Designing an antibody Fv against a GreA/GreB family elongation factor

The target is a GreA/GreB family elongation factor from Pseudomonadota: ASAVYFGAWFSVEDEDGSTHDYRIVGADETDAARGWISIDAPFARAALKRRVDDDFEVQTPQGLRRCVITRIEYSEPARAR

The starting Fv has a heavy chain (HC) and a light chain (LC), each numbered sequentially: VH: EVQLQQSGAELVKPGASVKLSCTASGFTSTTPYIHWVKQRPEQGLEWIGRILLRSGTTKYDPKFQGKATITADTSSNTAYLQLSSLTSEDTAVYYCARGFALNYWGQGTTLTVSS VL: DIVLTQSQKFMSTSVGDRVSVTCKASQNVKVFLAWYQQKPGQSPKALIYSASNRYSGVPDRFTGSGSGTDFTLTISNVQSEDLAEYFCQQEDEEPYTFGGGTKLEIK

Backbone model:
């Protein structure tokens, strides 16, 4: 799909230029080390329905941050970068 | 070793157009935005607009609409700033910058508009 | 447009001092305020994003603080290489806007 929903694999770029990869999963399937986040988590909620090149704001333990979505896929990426 | 390499200085006549370039290299991710910023010594820094290289989608400060046109060539990772109907007010240094928060800046291109 | 006011256009200080550069936004920009350093003859260099976060390679003596409308860049233990102009910039809404700058002179 063209937007972030349940089951999405997506990447973001933070304001400092760093990139992060995530997958939206159910609450029973989370894995912080792999970036698998609950659909109920604030970060996932902020990303839902966003498209590639959309930015969004998210409250993190370190404060309010802004990210831009750089990639969305609905199958496991062929290669993790 | 990230770089934004800008095209060289330009000397042009009033009424003409000019196209400045900015090529990004060394970044580990797809560049989300290339911004253009105008600097004049006593007027400071002015954001012109930005382009998303992947989509070509642009946004401009309204005061530069009609003056500035931002385009991109995704295959060469290059953004362009075209300035039309040049006047002395367009004499400035023009910077490109990359990132959500203007993280990395190019070296600047000096444009002089003189008759 | 969001207007950013840096009320001090010039500041003079000495090596080892602590100096604070202020920036006031005409409306709430949350934490989306960045700081840049521009040394004579050079392009701007990013120092701080999101009010208080240093970019990699920026010395610890540069500290950003504030939220909402009132923001401060503090330079502790000022060094001679800190001679520059400092600009705030809001990144909350387009068009992005810059403060007028504060020139820091070292005696």
């Amino acid at each position: 799909a063209s937007a972030v929903y349940f089951g999405a694999w997506f990447s973001v770029e933070d304001e400092d230029g760093s990139t992060h990869d995530y997958r939206i999963v159910g609450a029973d399937e989370t894995d912080a080390a792999r970036g698998w986040i609950s659909i109920d988590a604030p970060f996932a909620r902020a990303a839902l329905k966003r498209r590639v090149d959309d930015d969004f704001e998210v409250q993190t333990p370190q404060g309010l941050r802004r990210c831009v979505i750089t990639r969305i896929e609905y199958s496991e990426p062929a290669r993790a970068r | 070793e990230v770089q934004l390499q800008q095209s060289g200085a330009e000397l042009v006549k009033p009424g003409a157009s000019v196209k400045l370039s900015c090529t990004a290299s060394g970044f580990t991710s797809t560049t989300p935005y290339i911004h253009w910023v105008k600097q004049r010594p006593e007027q400071g820094l002015e954001w012109i607009g930005r382009i998303l290289l992947r989509s070509g989608t642009t946004k401009y400060d309204p005061k530069f609409q009609g003056k500035a046109t931002i385009t991109a060539d995704t295959s060469s990772n290059t953004a362009y700033l075209q300035l039309s109907s040049l006047t002395s007010e367009d004499t400035a240094v023009y910077y490109c910058a990359r990132g959500f928060a203007l993280n990395y800046w190019g070296q600047g291109t000096t444009l002089t508009v003189s008759s | 447009d969001i207007v950013l006011t840096q009320s001090q256009k010039f500041m003079s200080t000495s090596v080892g001092d602590r100096v604070s550069v202020t920036c006031k936004a005409s409306q709430n920009v949350k934490v989306f305020l960045a700081w840049y350093q521009q040394k004579p003859g050079q392009s701007p260099k990013a120092l701080i994003y999101s009010a208080s976060n240093r970019y990699s390679g920026v010395p610890d003596r540069f500290t950003g603080s504030g939220s909402g409308t009132d923001f401060t860049l503090t330079i502790s233990n000022v060094q001679s290489e800190d001679l520059a102009e400092y600009f705030c910039q809001q990144e909350d809404e387009e068009p992005y806007t810059f403060g007028g700058g504060t020139k820091l002179e070292i005696k």

All structures and binding effects here are computed, and none has been tested experimentally.

The first variant carries HC Arg54→Glu, in CDR-H2. The starting design has no reliable pose, so Arg54 has no contacts to assign. With this mutation, the predicted complex is far tighter. Glu54 forms a salt bridge with target Arg71, suggesting that attraction has replaced repulsion between arginines. This variant becomes the parent sequence.

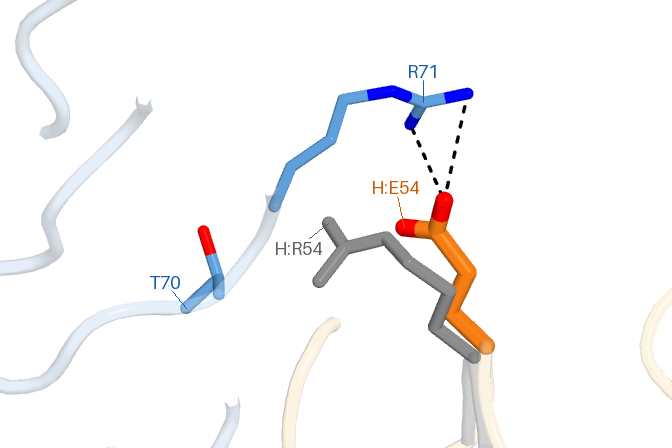
HC Arg54→Glu by target Thr70 and Arg71, with the old binder laid onto the new pose (old side chain gray, new orange, target blue). Each close-up shows one of several predicted models, with close polar atoms joined by dashes; the discussion ignores those that don't recur across predictions.

Next comes HC Asn103→Asp/LC Phe32→Gln. Asn103, in CDR-H3, hydrogen-bonds to the backbone of target Glu15, while Phe32, in CDR-L1, lies against target Glu15, Glu57, Leu64 and Arg66. The pair is predicted to be highly detrimental, leaving no dependable pose. Losing the aromatic ring or adding negative charge near Glu15 could each be responsible.

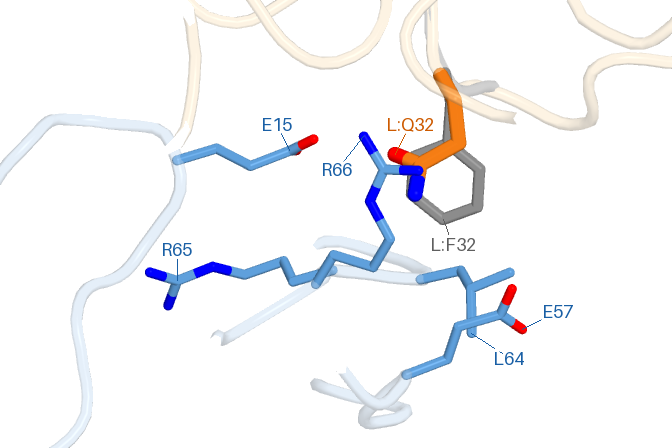
LC Phe32→Gln, overlaid on the parent's pose, near target Glu15, Glu57, Leu64 and Arg66.

In HC Tyr33→Ala/HC Lys59→Tyr/LC Lys30→Asn, the original Tyr33, in CDR-H1, hydrogen-bonds to target Asp53 and packs against it and Val68. Lys59 grazes Asp53, and Lys30 forms a salt bridge with target Glu57. The change sharply decreases predicted affinity, and the placement becomes uncertain. Stripping a ring and positive charges from an acidic interface plausibly explains this.

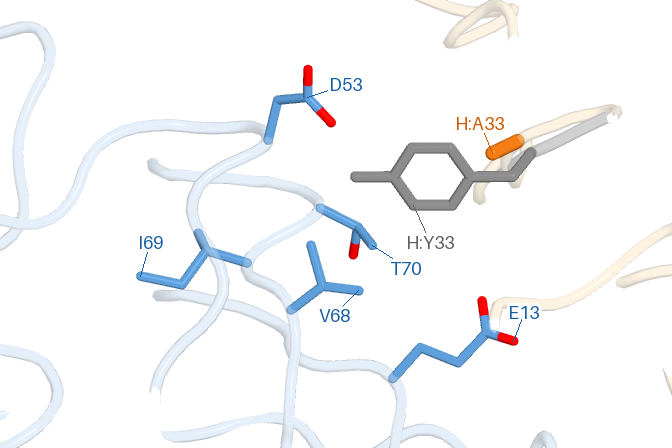
HC Tyr33→Ala, overlaid on the parent's pose, near target Asp53 and Val68.

HC Thr57→Arg/LC Ser50→His replaces a threonine that skims target Asp53 and a CDR-L2 serine that hydrogen-bonds to target Glu15. The modeled complex is weaker. Arg57 reaches the backbone of target Val52 and rests on Asp53, while His50 keeps the Glu15 bond and adds packing. These contacts do not explain the decline.

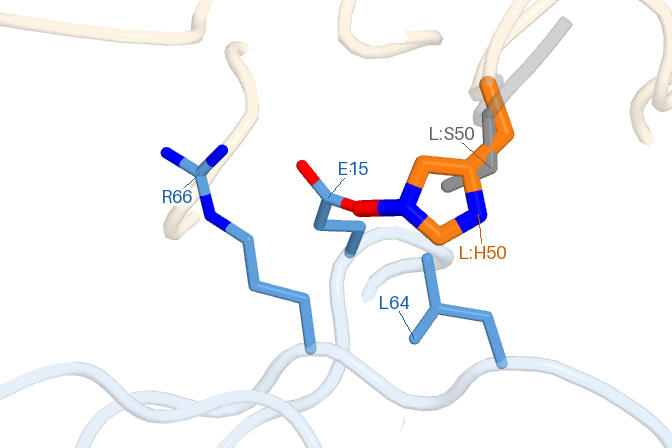
LC Ser50→His beside target Glu15, Leu64 and Arg66.

HC Arg50→Leu/HC Asn103→Phe/LC Phe32→Leu alters the arginine paired with target Asp53, the asparagine bonded to target Glu15, and the ring beside target Leu64 and Arg66. The combination is predicted to be very damaging, and no convincing pose emerges. Leu50 and Phe103 cannot reproduce the polar bonds they replace, and Leu32 lacks a flat face, so any of them may contribute.

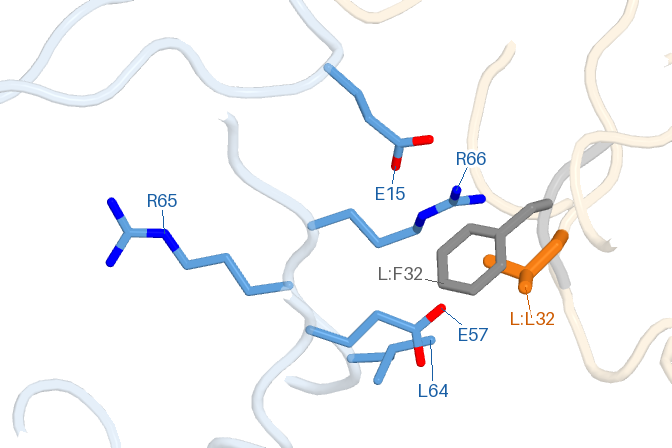
LC Phe32→Leu near target Glu15, Glu57, Leu64 and Arg66.

HC Ser29→Thr changes a CDR-H1 residue that only brushes target Thr19. Predicted affinity is essentially unaltered. Thr29 makes the same glancing contact, so its extra methyl group apparently finds little to do. The parent sequence stays.

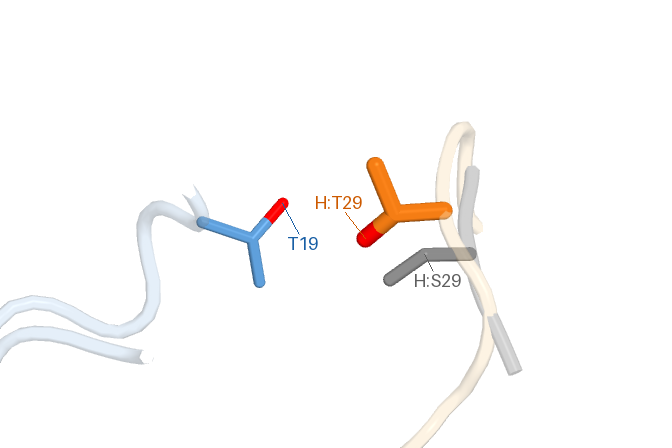
HC Ser29→Thr beside target Thr19.

LC Ser50→Gly removes the hydroxyl that bonds to target Glu15. The computed complex is about as tight as before, and the parent sequence is kept. Gly50 hardly meets Glu15, which suggests the hydrogen bond is dispensable.

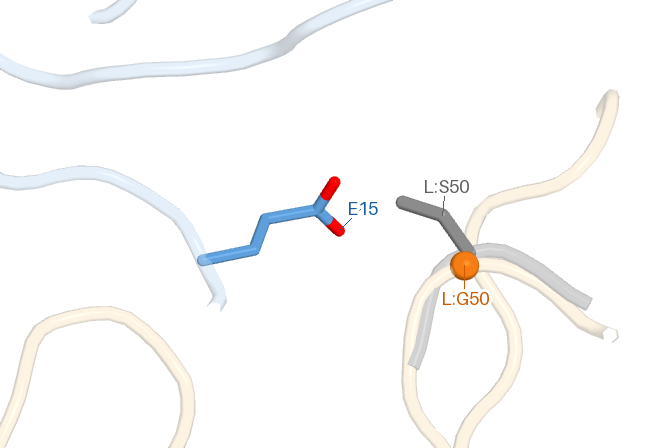
LC Ser50→Gly beside target Glu15.

HC Tyr33→Glu/LC Phe32→Arg/LC Ser50→Thr changes that same serine, plus the rings lying against target Asp53 and Val68 (Tyr33) and Leu64 and Arg66 (Phe32). This is predicted to be strongly detrimental, with no trustworthy pose. In the parent's arrangement, Glu33 would face Asp53 and Arg32 would neighbor Arg66, so like charges may compound the lost packing.

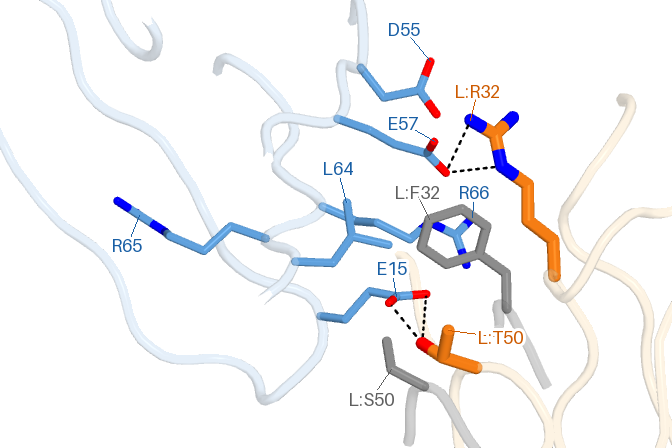
LC Phe32→Arg/LC Ser50→Thr near target Glu15, Glu57, Leu64 and Arg66.

HC Glu54→Ile/HC Gly99→Gln replaces the partner of target Arg71 and a CDR-H3 glycine just touching target Glu13. Modeled affinity falls steeply. Ile54 has no stable contact, and Gln99 only grazes Glu13. HC Phe100 loses packing on target Glu13 and Cys67, and HC Ala101 on Glu15. Both the missing salt bridge and a disturbed loop are plausible causes.

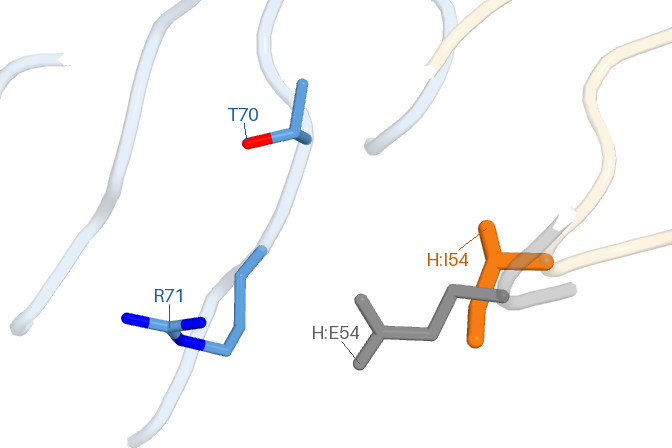
HC Glu54→Ile near target Thr70 and Arg71.

Next is LC Val31→Ile/LC Glu91→Tyr/LC Asp92→His. Val31 makes no lasting contact. In CDR-L3, Glu91 and Asp92 sit near target Glu15 and Glu57 respectively, and their backbones bond to target Arg66. The predicted complex is tighter. Ile31 reaches target Leu64, Tyr91 packs against and hydrogen-bonds to Glu15, and the backbone bonds survive, although HC Asn103 and LC Tyr55 lose theirs to Glu15. Reduced repulsion and added packing probably help, but their shares cannot be separated. This becomes the parent sequence.

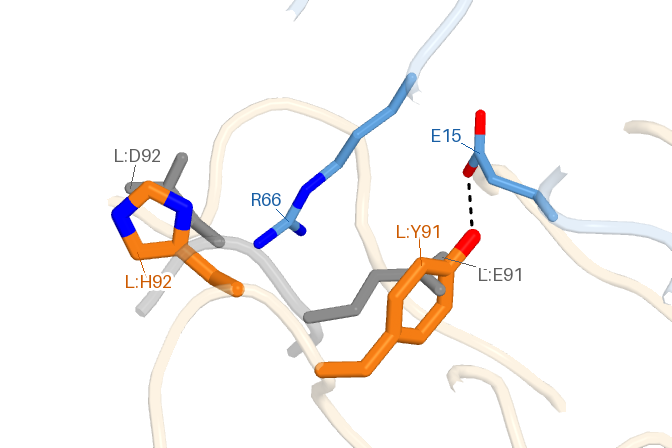
LC Glu91→Tyr/LC Asp92→His beside target Glu15 and Arg66.

HC Ser29→Arg lengthens a residue that now rests against target Thr19. It is predicted to be roughly neutral and is not adopted. Arg29 gains a salt bridge with target Asp21, but approaches target Arg79, and HC Phe100 loses packing on Glu13. These effects may cancel.

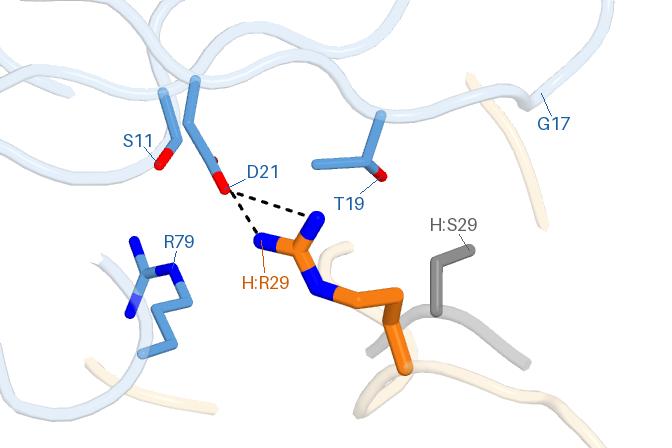
HC Ser29→Arg among target Thr19, Asp21 and Arg79.

In HC Thr30→His/HC Tyr33→Lys/HC Arg50→Asn, the original Thr30 skims target Arg71, Tyr33 contacts target Asp53 and Val68, and Arg50 pairs with Asp53. The change greatly decreases computed affinity. His30 engages target Thr19 and Thr70, and Lys33 forms a salt bridge with Asp53, but Asn50 makes no consistent contact and Tyr33's packing is gone. Charge pairing alone seems an inadequate substitute for the tyrosine and arginine together.

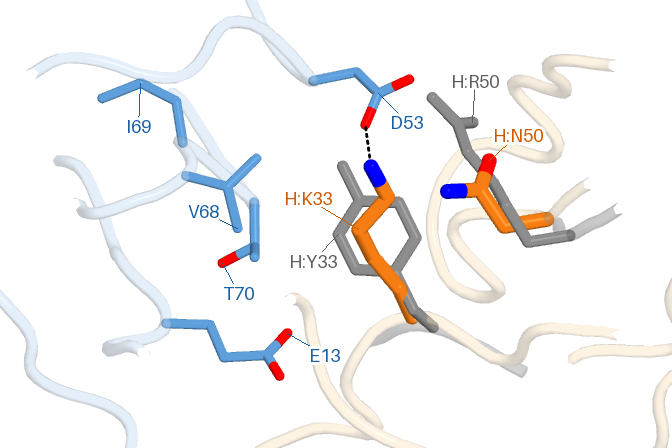
HC Tyr33→Lys/HC Arg50→Asn near target Asp53 and Val68.

HC Gly99→Lys puts a long, positive side chain where glycine lightly touches target Glu13. The predicted complex is much weaker. Lys99 merely brushes target Glu13, Gly17 and Val68. Although HC Arg98 gains a salt bridge with Glu13, HC Phe100 loses its backbone bond and packing there, and HC Ala101 leaves Glu15. As in the Gln99 variant, the loop's contacts suffer, suggesting that it needs glycine's small size or flexibility.

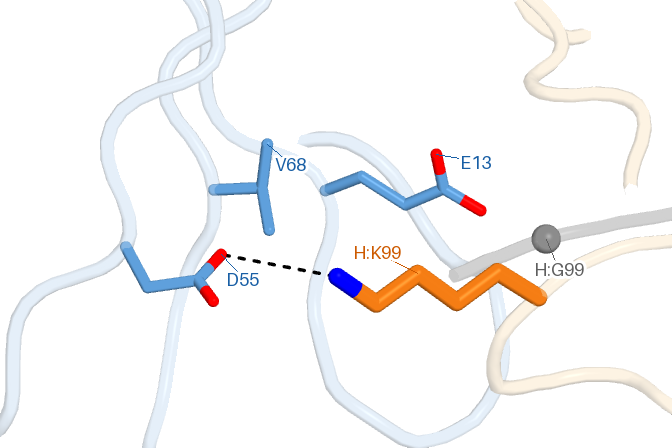
HC Gly99→Lys near target Glu13, Asp55 and Val68.

HC Ser29→Arg/HC Thr31→Asn changes the serine against target Thr19 and a threonine with no persistent contact. The pair is predicted to be detrimental. Arg29 again pairs with target Asp21, while Asn31 stays unengaged. Since Arg29 alone is neutral, suspicion falls on Asn31 or the combination, though the contacts reveal no cause.

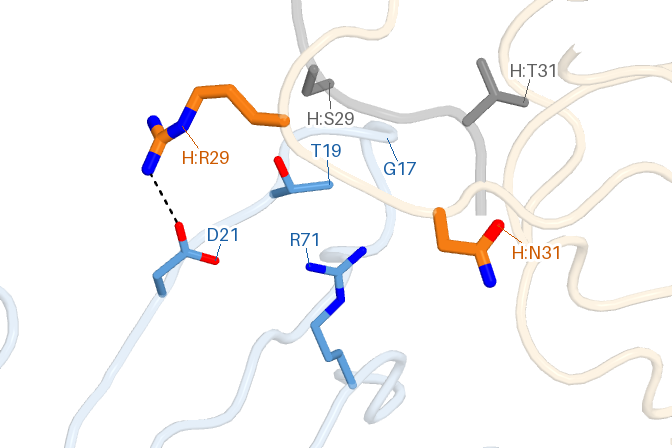
HC Ser29→Arg/HC Thr31→Asn near target Thr19, Asp21 and Arg71.

Then comes HC Phe100→Tyr/LC Asn53→Lys. Phe100 lies among target Glu13, Asp14, Glu15, Arg66 and Val68, with a backbone bond to Glu13, while Asn53 has no steady partner. The change increases predicted affinity. Tyr100 retains most of this packing and adds a hydrogen bond to target Asp55, and HC Asn103 regains its Glu15 bond. Lys53 makes no stable contact but could complement the acidic surface from a distance, so either mutation may contribute. Both enter the parent sequence.

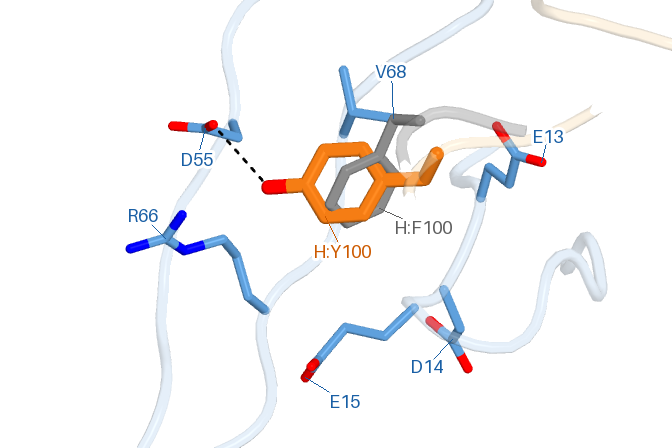
HC Phe100→Tyr among target Glu13, Glu15, Asp55, Arg66 and Val68.

HC Ser29→Arg is tried on this parent sequence, where the serine grazes target Thr19. The modeled complex is about equally tight, so serine stays. Arg29 pairs with target Asp21 but sits near Arg79, while HC Tyr100 loses packing on Glu13, again suggesting a trade-off.

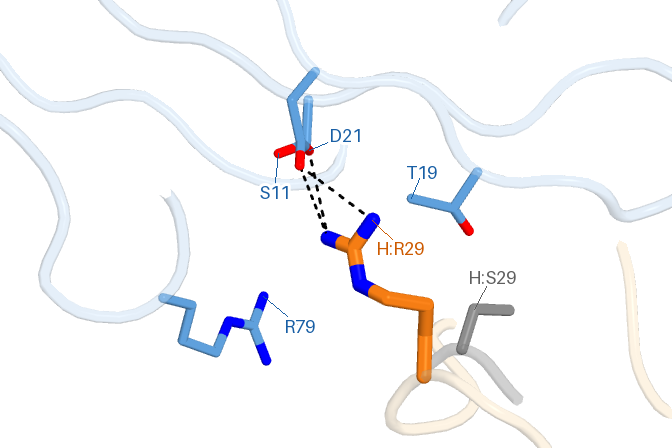
HC Ser29→Arg beside target Thr19, Asp21 and Arg79.

The best design carries HC Arg54→Glu/Phe100→Tyr and LC Val31→Ile/Asn53→Lys/Glu91→Tyr/Asp92→His. It has a confidently modeled interface and is predicted to bind far better than the start: VH: EVQLQQSGAELVKPGASVKLSCTASGFTSTTPYIHWVKQRPEQGLEWIGRILLESGTTKYDPKFQGKATITADTSSNTAYLQLSSLTSEDTAVYYCARGYALNYWGQGTTLTVSS VL: DIVLTQSQKFMSTSVGDRVSVTCKASQNVKIFLAWYQQKPGQSPKALIYSASKRYSGVPDRFTGSGSGTDFTLTISNVQSEDLAEYFCQQYHEEPYTFGGGTKLEIK

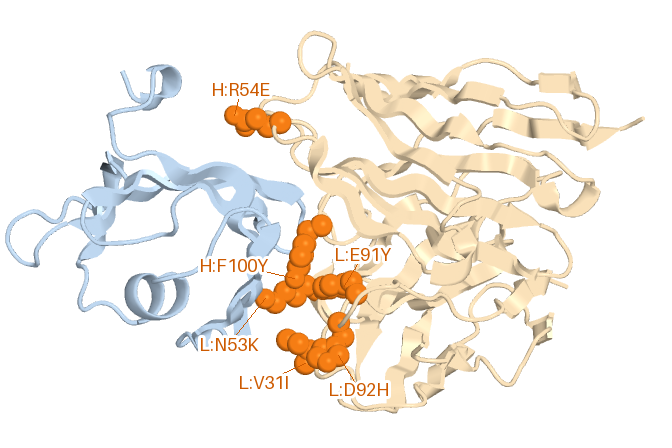
The final complex, with the target pale blue, the binder pale orange and side chains that differ from the start as orange spheres.

Against this largely acidic site, the predictions favor locally matched charges. The clearest gain is an acid at HC 54 facing target Arg71. The best design also keeps HC Arg50 opposite target Asp53 and LC Lys30 opposite target Glu57, with no acid at LC 91 or 92.

Aromatic residues appear to carry much of the interface: HC Tyr33 at target Asp53 and Val68, HC Tyr100 between target Glu13 and Asp55, LC Phe32 against target Leu64 and Arg66, and LC Tyr91 at target Glu15. Tyrosine suits this surface because it can pack and also donate a hydrogen bond to a carboxylate. LC Ile31 adds hydrophobic contact with target Leu64, and HC Asn103 bonds to the backbone of target Glu15 and Asp16. These preferences rest on grouped mutations, so their individual weights are uncertain.

The predictions argue against long side chains at HC 99, and against combinations that remove HC Tyr33, HC Arg50 or LC Phe32. HC 29 tolerates threonine or arginine and LC 50 tolerates glycine, but none offers a predicted gain, even when a new salt bridge forms.